Designing a nanobody against a Boletus edulis ribonuclease H1 domain protein

The target is the ribonuclease H1 N-terminal domain-containing protein from Boletus edulis BED1, possibly a single domain of it: MPVVTAPPVPTLLDSPVTTVKVNGQTIYRKTYKGTDFDVPKEDSEGPFYVITKGYRIGIIDNWGVASDAVTGVSGAVFCKVDTMEAALAKMLRAIDSKAAKVLEKK

The starting binder is a nanobody, numbered sequentially along its chain: QVQLVESGGGLVQPGGSLRLSCAASRSLKNALYYGWYRQAPGKERESVASHIFLLPIKYADSVKGRFTISRDNAKNTVYLQMNSLKPEDTAVYYCTTNAGLLLGRSWGQGTQVTVSS

Backbone model:
Amino acid sequence: MPVVTAPPVPTLLDSPVTTVKVNGQTIYRKTYKGTDFDVPKEDSEGPFYVITKGYRIGIIDNWGVASDAVTGVSGAVFCKVDTMEAALAKMLRAIDSKAAKVLEKK
Amino acid sequence: QVQLVESGGGLVQPGGSLRLSCAASRSLKNALYYGWYRQAPGKERESVASHIFLLPIKYADSVKGRFTISRDNAKNTVYLQMNSLKPEDTAVYYCTTNAGLLLGRSWGQGTQVTVSS
Repeated sequence: MPVVTAPPVPTLLDSPVTTVKVNGQTIYRKTYKGTDFDVPKEDSEGPFYVITKGYRIGIIDNWGVASDAVTGVSGAVFCKVDTMEAALAKMLRAIDSKAAKVLEKK
Repeated sequence: QVQLVESGGGLVQPGGSLRLSCAASRSLKNALYYGWYRQAPGKERESVASHIFLLPIKYADSVKGRFTISRDNAKNTVYLQMNSLKPEDTAVYYCTTNAGLLLGRSWGQGTQVTVSS
């Protein structure tokens, strides 16, 4: 088994995939620097909704699920991007800058 | 899991060139990491070239300026262009990737490169 030199982003590469169910839909999650975020299925072609502040945070490829995370909450921050690469870049930068936040419903 | 198959190895004279290919069984468009390692007989395996998502490509000092890693997402293939080959480049070359956020590290079986007159 080859010995792998640790890459500069080891927490994302090494973090386990976990799952949760939301309205019967399986949602995958990963952890980066202690922050959990939603991840779409591996073969997703988008579109990708990047939610950095909302009832859920992460990268979601379904508007129904994404809208539930941002509707009715003051201060939600999200955008739509065309590629998983752009989505990951935005999400990781938000976590790095401590701008990512799970907001509570009242 | 992703299957990786290397090709393009062989026997080449010093100063020659080879291009290694690494075909993946799954799309690499979302790869967090892809790279090449090598292991010569009696030596420890070493990283040769790697690209980690959002970071610059990194090369081992011994190959800088001679080797170039690249990727063709349409063909699900990673390449290693090796120029100005030296006898010390003789090794089995392995491709490796984390092909997606939900996928773990995968390794190829390796391809032999021999640089000898």

All structures and outcomes here are computed rather than measured, and real binding may differ.

1. The short version for L102F: binding is predicted to worsen. In the starting baseline, this CDR3 leucine lies against target V17, Y28, V39, K41 and E42, and its backbone hydrogen-bonds to E42. With phenylalanine, the binder has no reliable predicted placement. The site is partly hydrophobic, but a rigid aromatic ring may be too bulky for it. L102 stays.

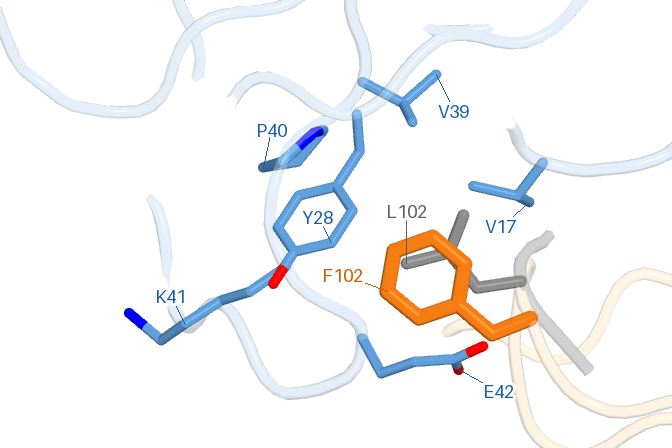
L102F near target V17, Y28, V39 and E42, with the old side chain gray, the new one orange and target residues blue. Each close-up shows one of several predicted models, with close polar atoms joined by dashes; a bond that most other predictions lack is treated as absent in the text.

2. Against the baseline, the variant combining N30K and L101R is predicted to bind far more weakly. Binder N30, in CDR1, rests on target M84. Binder L101, in CDR3, contacts target L12, K30, F37 and V39, with a backbone hydrogen bond to that lysine. The variant's position is uncertain. Both substitutions bring charge to largely nonpolar surfaces, so either could be responsible, and neither is kept.

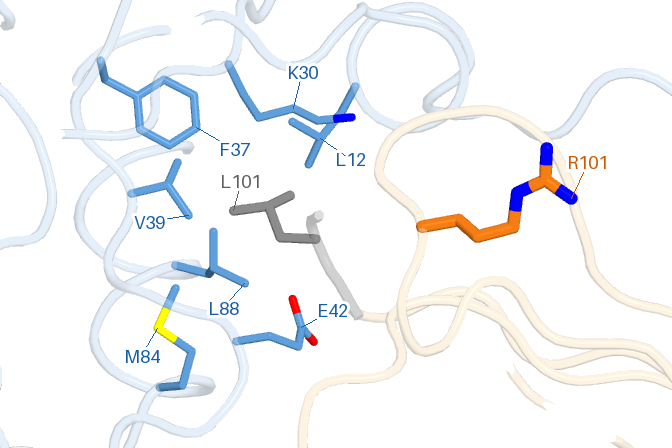
L101R near target L12, K30, F37 and V39, with the variant laid onto the earlier pose.

3. For predicted binding, N30E is very harmful. The baseline asparagine touches target M84, whereas the glutamate variant cannot be placed with confidence. Glutamate is longer and negatively charged, so it may fit poorly and be repelled by nearby target E42 and E85. N30 stays.

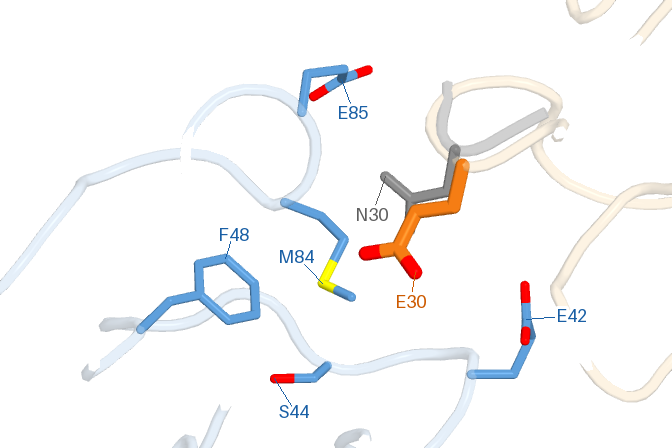
N30E near target E42, F48, M84 and E85, with the variant laid onto the earlier pose.

4. The short version for Y33R: binding is expected to improve. The CDR1 tyrosine only grazes target L13. Arginine packs against that leucine and forms a salt bridge with target D14, while binder L101 gains contact with target L88. Arginine plausibly suits this spot because its hydrocarbon stem can cover a nonpolar residue while its charged tip reaches the neighbouring acid. Y33R enters the baseline.

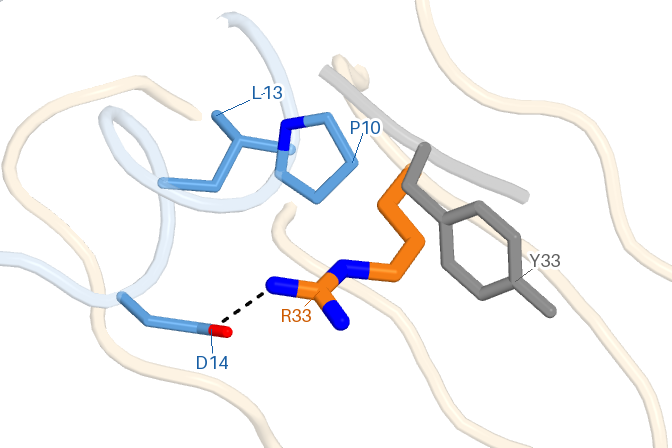
Y33R beside target P10, L13 and D14.

5. The variant with R26Q and L102Q is expected to bind much more weakly than the baseline. R26, in CDR1, lightly touches target E42 and D43, and L102 occupies the site around target V17, Y28 and V39. No dependable pose remains. Removing a positive charge near acids could hurt, as could putting a polar amide on a hydrophobic patch, but the effects cannot be separated. Both are dropped.

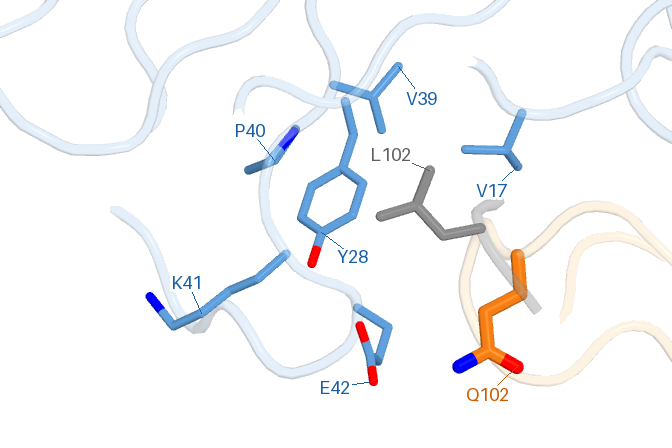
L102Q near target V17, Y28, V39 and E42, with the variant laid onto the earlier pose.

6. For predicted binding, G100S is inconsequential. This CDR3 glycine has no consistent contact with the target. Serine touches target E42, and binder R26 gains a salt bridge to the same glutamate. There seems to be room for a small side chain, yet the added contacts bring no clear benefit. The baseline keeps G100.

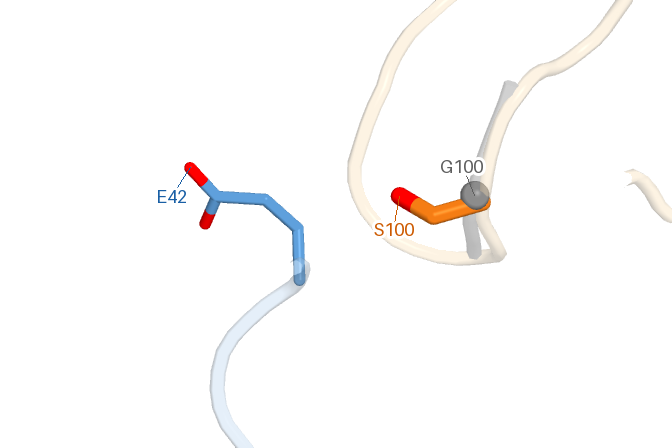
G100S beside target E42.

7. The short version for F53Y with L102F: predicted binding is much worse. F53, in CDR2, rests on E85 and L88 of a target helix, while L102 lies against the V17, Y28 and V39 patch. The variant has no convincing placement. L102F is already unfavourable alone, and the tyrosine hydroxyl may add to the trouble, although F53Y is not tested by itself. Neither is kept.

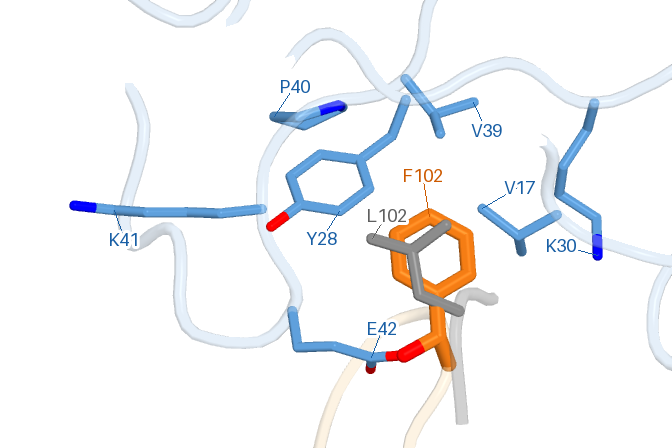
L102F near target V17, Y28, K30, V39 and E42.

8. Compared with the baseline, the variant carrying L32I and F53Y is predicted to bind more weakly. L32, in CDR1, touches target L13 and L88, and F53 also meets L88, along with E85. The pose again becomes uncertain. Isoleucine moves the branch point toward the backbone and tyrosine lengthens an already large side chain, so either might disturb the fit around target L88. Both are discarded.

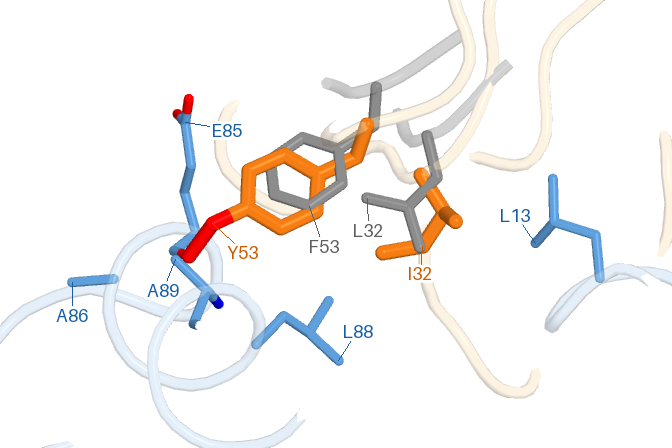
F53Y and L32I near target L13, E85, L88 and A89.

9. For predicted binding, F53I is beneficial. Isoleucine keeps the phenylalanine's contacts with target E85 and L88. Elsewhere, binder N30 gains a hydrogen bond to the backbone of target E42, and binder L101 loses touch with target F37 and L88. A compact side chain branched near the backbone may sit better against the helix, although the contacts alone do not explain the gain. F53I joins Y33R in the baseline.

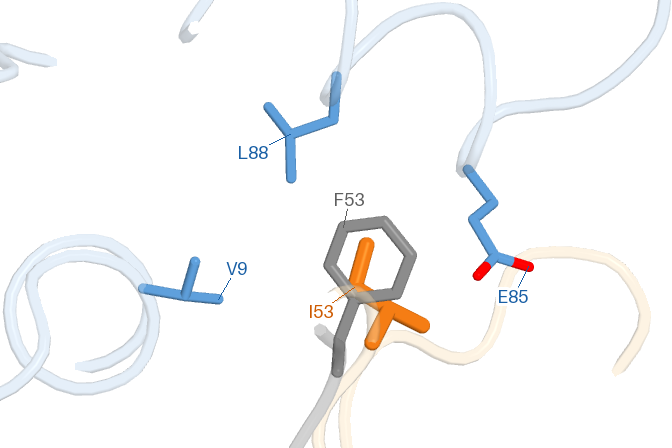
F53I beside target V9, E85 and L88.

10. The short version for L55V with L102V: no change is expected. In CDR2, residue 55 trades target P10 for V9. V102 retains target Y28 and the backbone hydrogen bond to E42, but no longer packs against V17, V39 or E42. Binder N30 also loses its bond to the E42 backbone. Smaller aliphatic residues appear tolerable here, at least as a pair. The baseline keeps both leucines.

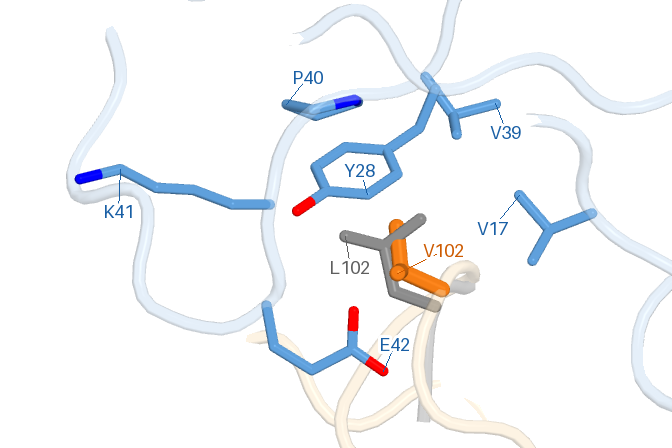
L102V near target V17, Y28, V39 and E42.

11. The N98Q variant and the baseline are expected to bind about equally well. The CDR3 asparagine only brushes target L13, while the longer glutamine hydrogen-bonds to its backbone. However, binder N30 and G100 lose their hydrogen bonds to target E42, and binder I52 leaves target V9. These losses may offset the new bond. The baseline is unchanged.

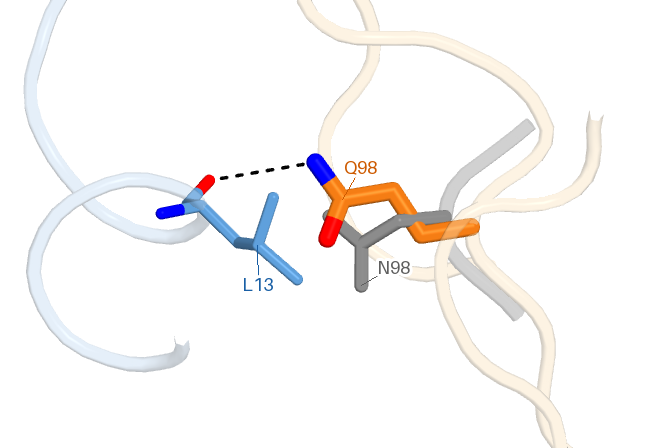
N98Q beside target L13.

12. For predicted binding, L103R is harmful. At this CDR3 position, leucine and arginine both pack against target E42 and hydrogen-bond to it through their own backbone. A positive charge next to glutamate looks attractive, but no salt bridge appears, and the unchanged contacts do not account for the decline. The baseline retains L103.

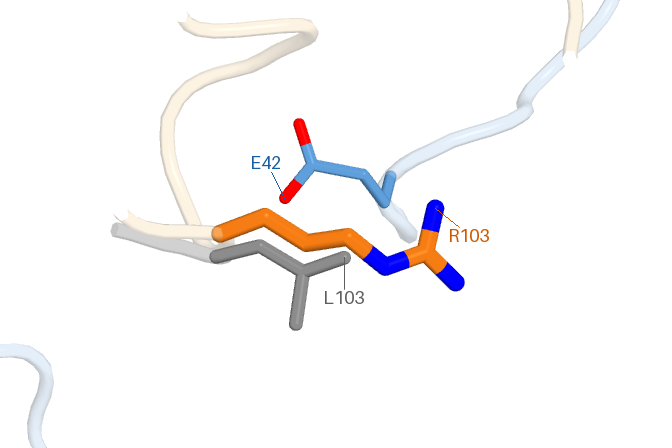
L103R beside target E42.

13. The short version for N98I: binding is predicted to weaken. Isoleucine turns the asparagine's slight touch on target L13 into firmer packing. Meanwhile, binder R33 loses both L13 and its salt bridge to target D14, and binder G100 loses its backbone hydrogen bond to target E42. The branched side chain may displace R33, trading valuable interactions for a modest hydrophobic one. It is not kept.

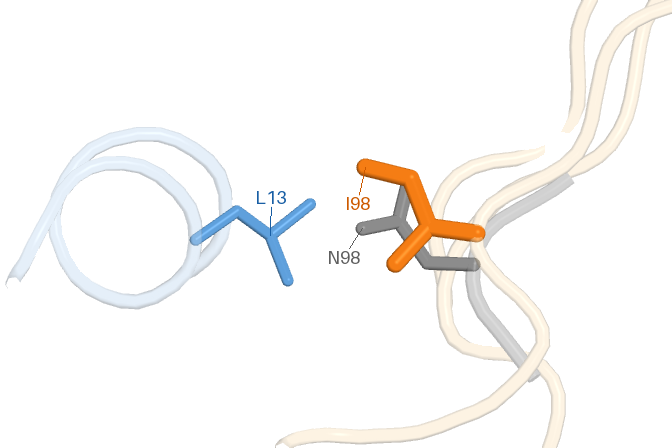
N98I beside target L13.

14. Next to the baseline, the I53L variant is predicted to bind less tightly. Leucine keeps target E85 but loses L88. Binder N98 gains packing on target L13, yet the R26 salt bridge to target D43 disappears, as do the hydrogen bonds from N30 to target E42 and from L101 to target K30. Since leucine and isoleucine are isomers, shape probably matters here more than hydrophobicity alone. I53 stays.

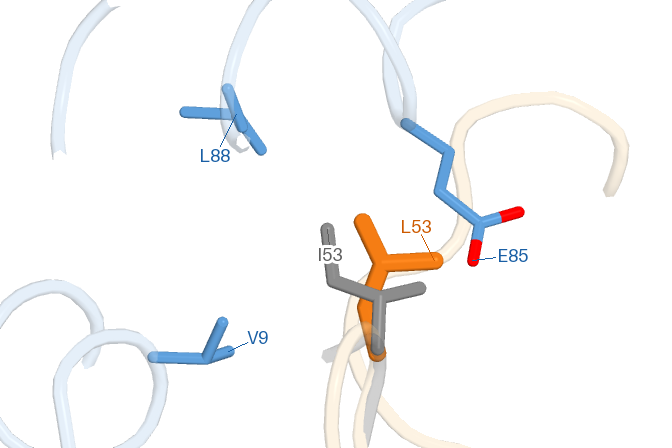
I53L beside target V9, E85 and L88.

15. For predicted binding, N98Q together with L103R is beneficial. Q98 again hydrogen-bonds to the backbone of target L13, and R103 keeps the leucine's contacts with target E42. CDR1 changes partners: binder N30 gives up bonds to the target backbone at E42 and S44, bonds instead to the M84 backbone and packs on F48. Binder L32 also reaches M84, while I52 leaves target V9. Alone, N98Q is neutral and L103R unfavourable, so the gain belongs to the pair, perhaps through this resettling of CDR1. Both enter the baseline.

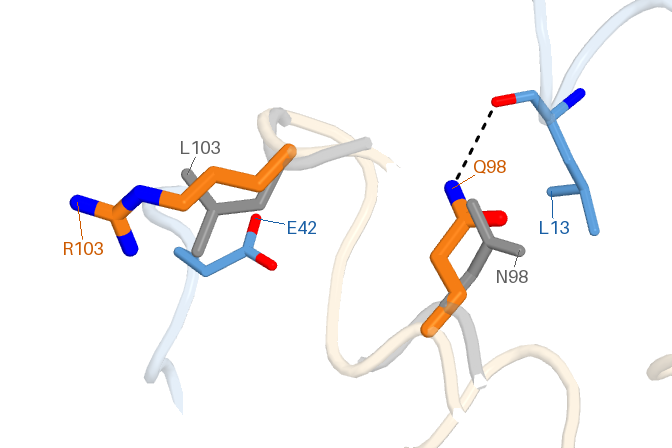
L103R and N98Q with target E42 and L13.

16. The short version for N30Q: binding is expected to worsen. Glutamine keeps target F48 and the hydrogen bond to the M84 backbone, adding packing on E45 and a bond to the D82 backbone, but it no longer packs on M84. Binder R26 and L101 gain contact with target D43 and L88, respectively. The contacts do not clearly explain the decline, though every longer side chain tried at position 30 appears in a poorer variant, suggesting that asparagine's length suits the site. N30 stays.

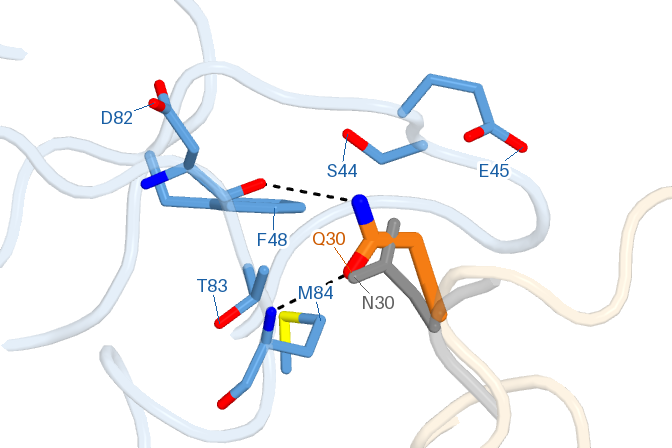
N30Q near target E45, F48, D82 and M84.

17. Relative to the baseline, the R33N variant is expected to bind more weakly. The short, neutral asparagine hydrogen-bonds to target T11 but gives up L13 and the D14 salt bridge, and the binder shifts. Binder N30 exchanges target F48 and its M84 backbone bond for a bond to the S44 backbone, and L32 loses target L13. Framework residues Y37 and R45 now touch target V9 and A6. Arginine's reach and charge probably help anchor the earlier orientation, so R33 stays.

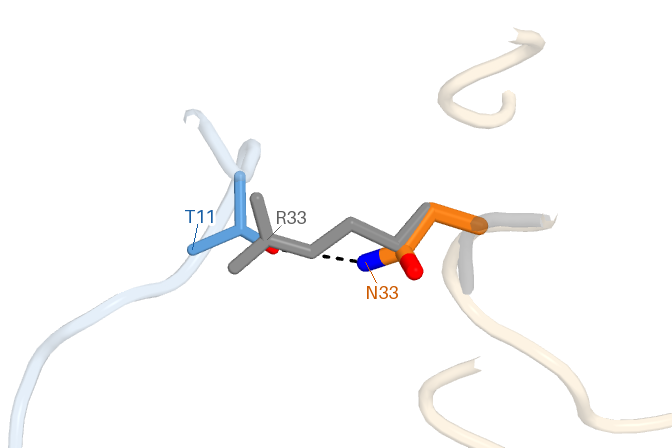
R33N beside target T11, with the old binder laid onto the new pose.

The best design overall is variant 15, carrying Y33R, F53I, N98Q and L103R. It has a confidently modelled interface and is predicted to bind far better than the starting nanobody: QVQLVESGGGLVQPGGSLRLSCAASRSLKNALRYGWYRQAPGKERESVASHIILLPIKYADSVKGRFTISRDNAKNTVYLQMNSLKPEDTAVYYCTTQAGLLRGRSWGQGTQVTVSS

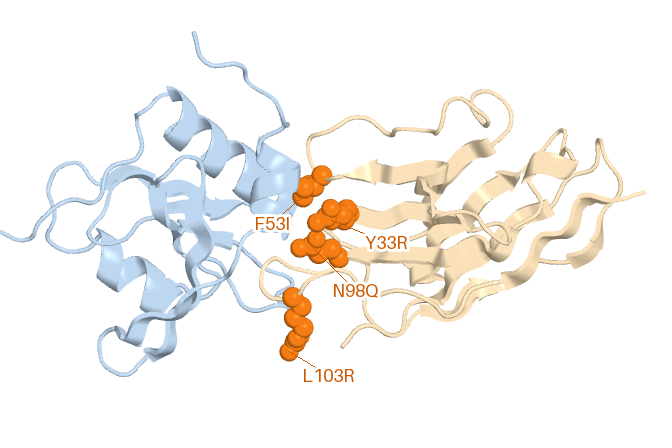
The final complex, with the target pale blue, the binder pale orange and side chains that differ from the start as orange spheres.

For this target, the predictions favor a long, positive side chain at binder position 33, covering target L13 and pairing with D14. They favor isoleucine at 53 against target E85 and L88, amid hydrophobic CDR2 neighbours that cover target V9, P10 and A89. In CDR1, a short, neutral asparagine at 30 suits target F48 and M84, with L32 bridging target L13 and M84, and R26 meeting target D43.

In CDR3, the favored design keeps leucine at 101 against target K30, V39 and M84, and a modest aliphatic residue at 102 against the patch around target Y28. The backbone at binder positions 100, 102 and 103 hydrogen-bonds to target E42. Q98 and R103 are favored only together.

The predictions argue against an aromatic ring at 102, longer or acidic residues at 30, asparagine at 33, leucine at 53 and isoleucine at 98. Charge at 101, a polar residue at 102 and tyrosine at 53 are also suspect, though each is tested only alongside another substitution. An added contact is worth having chiefly when the rest of the modelled interface holds up around it.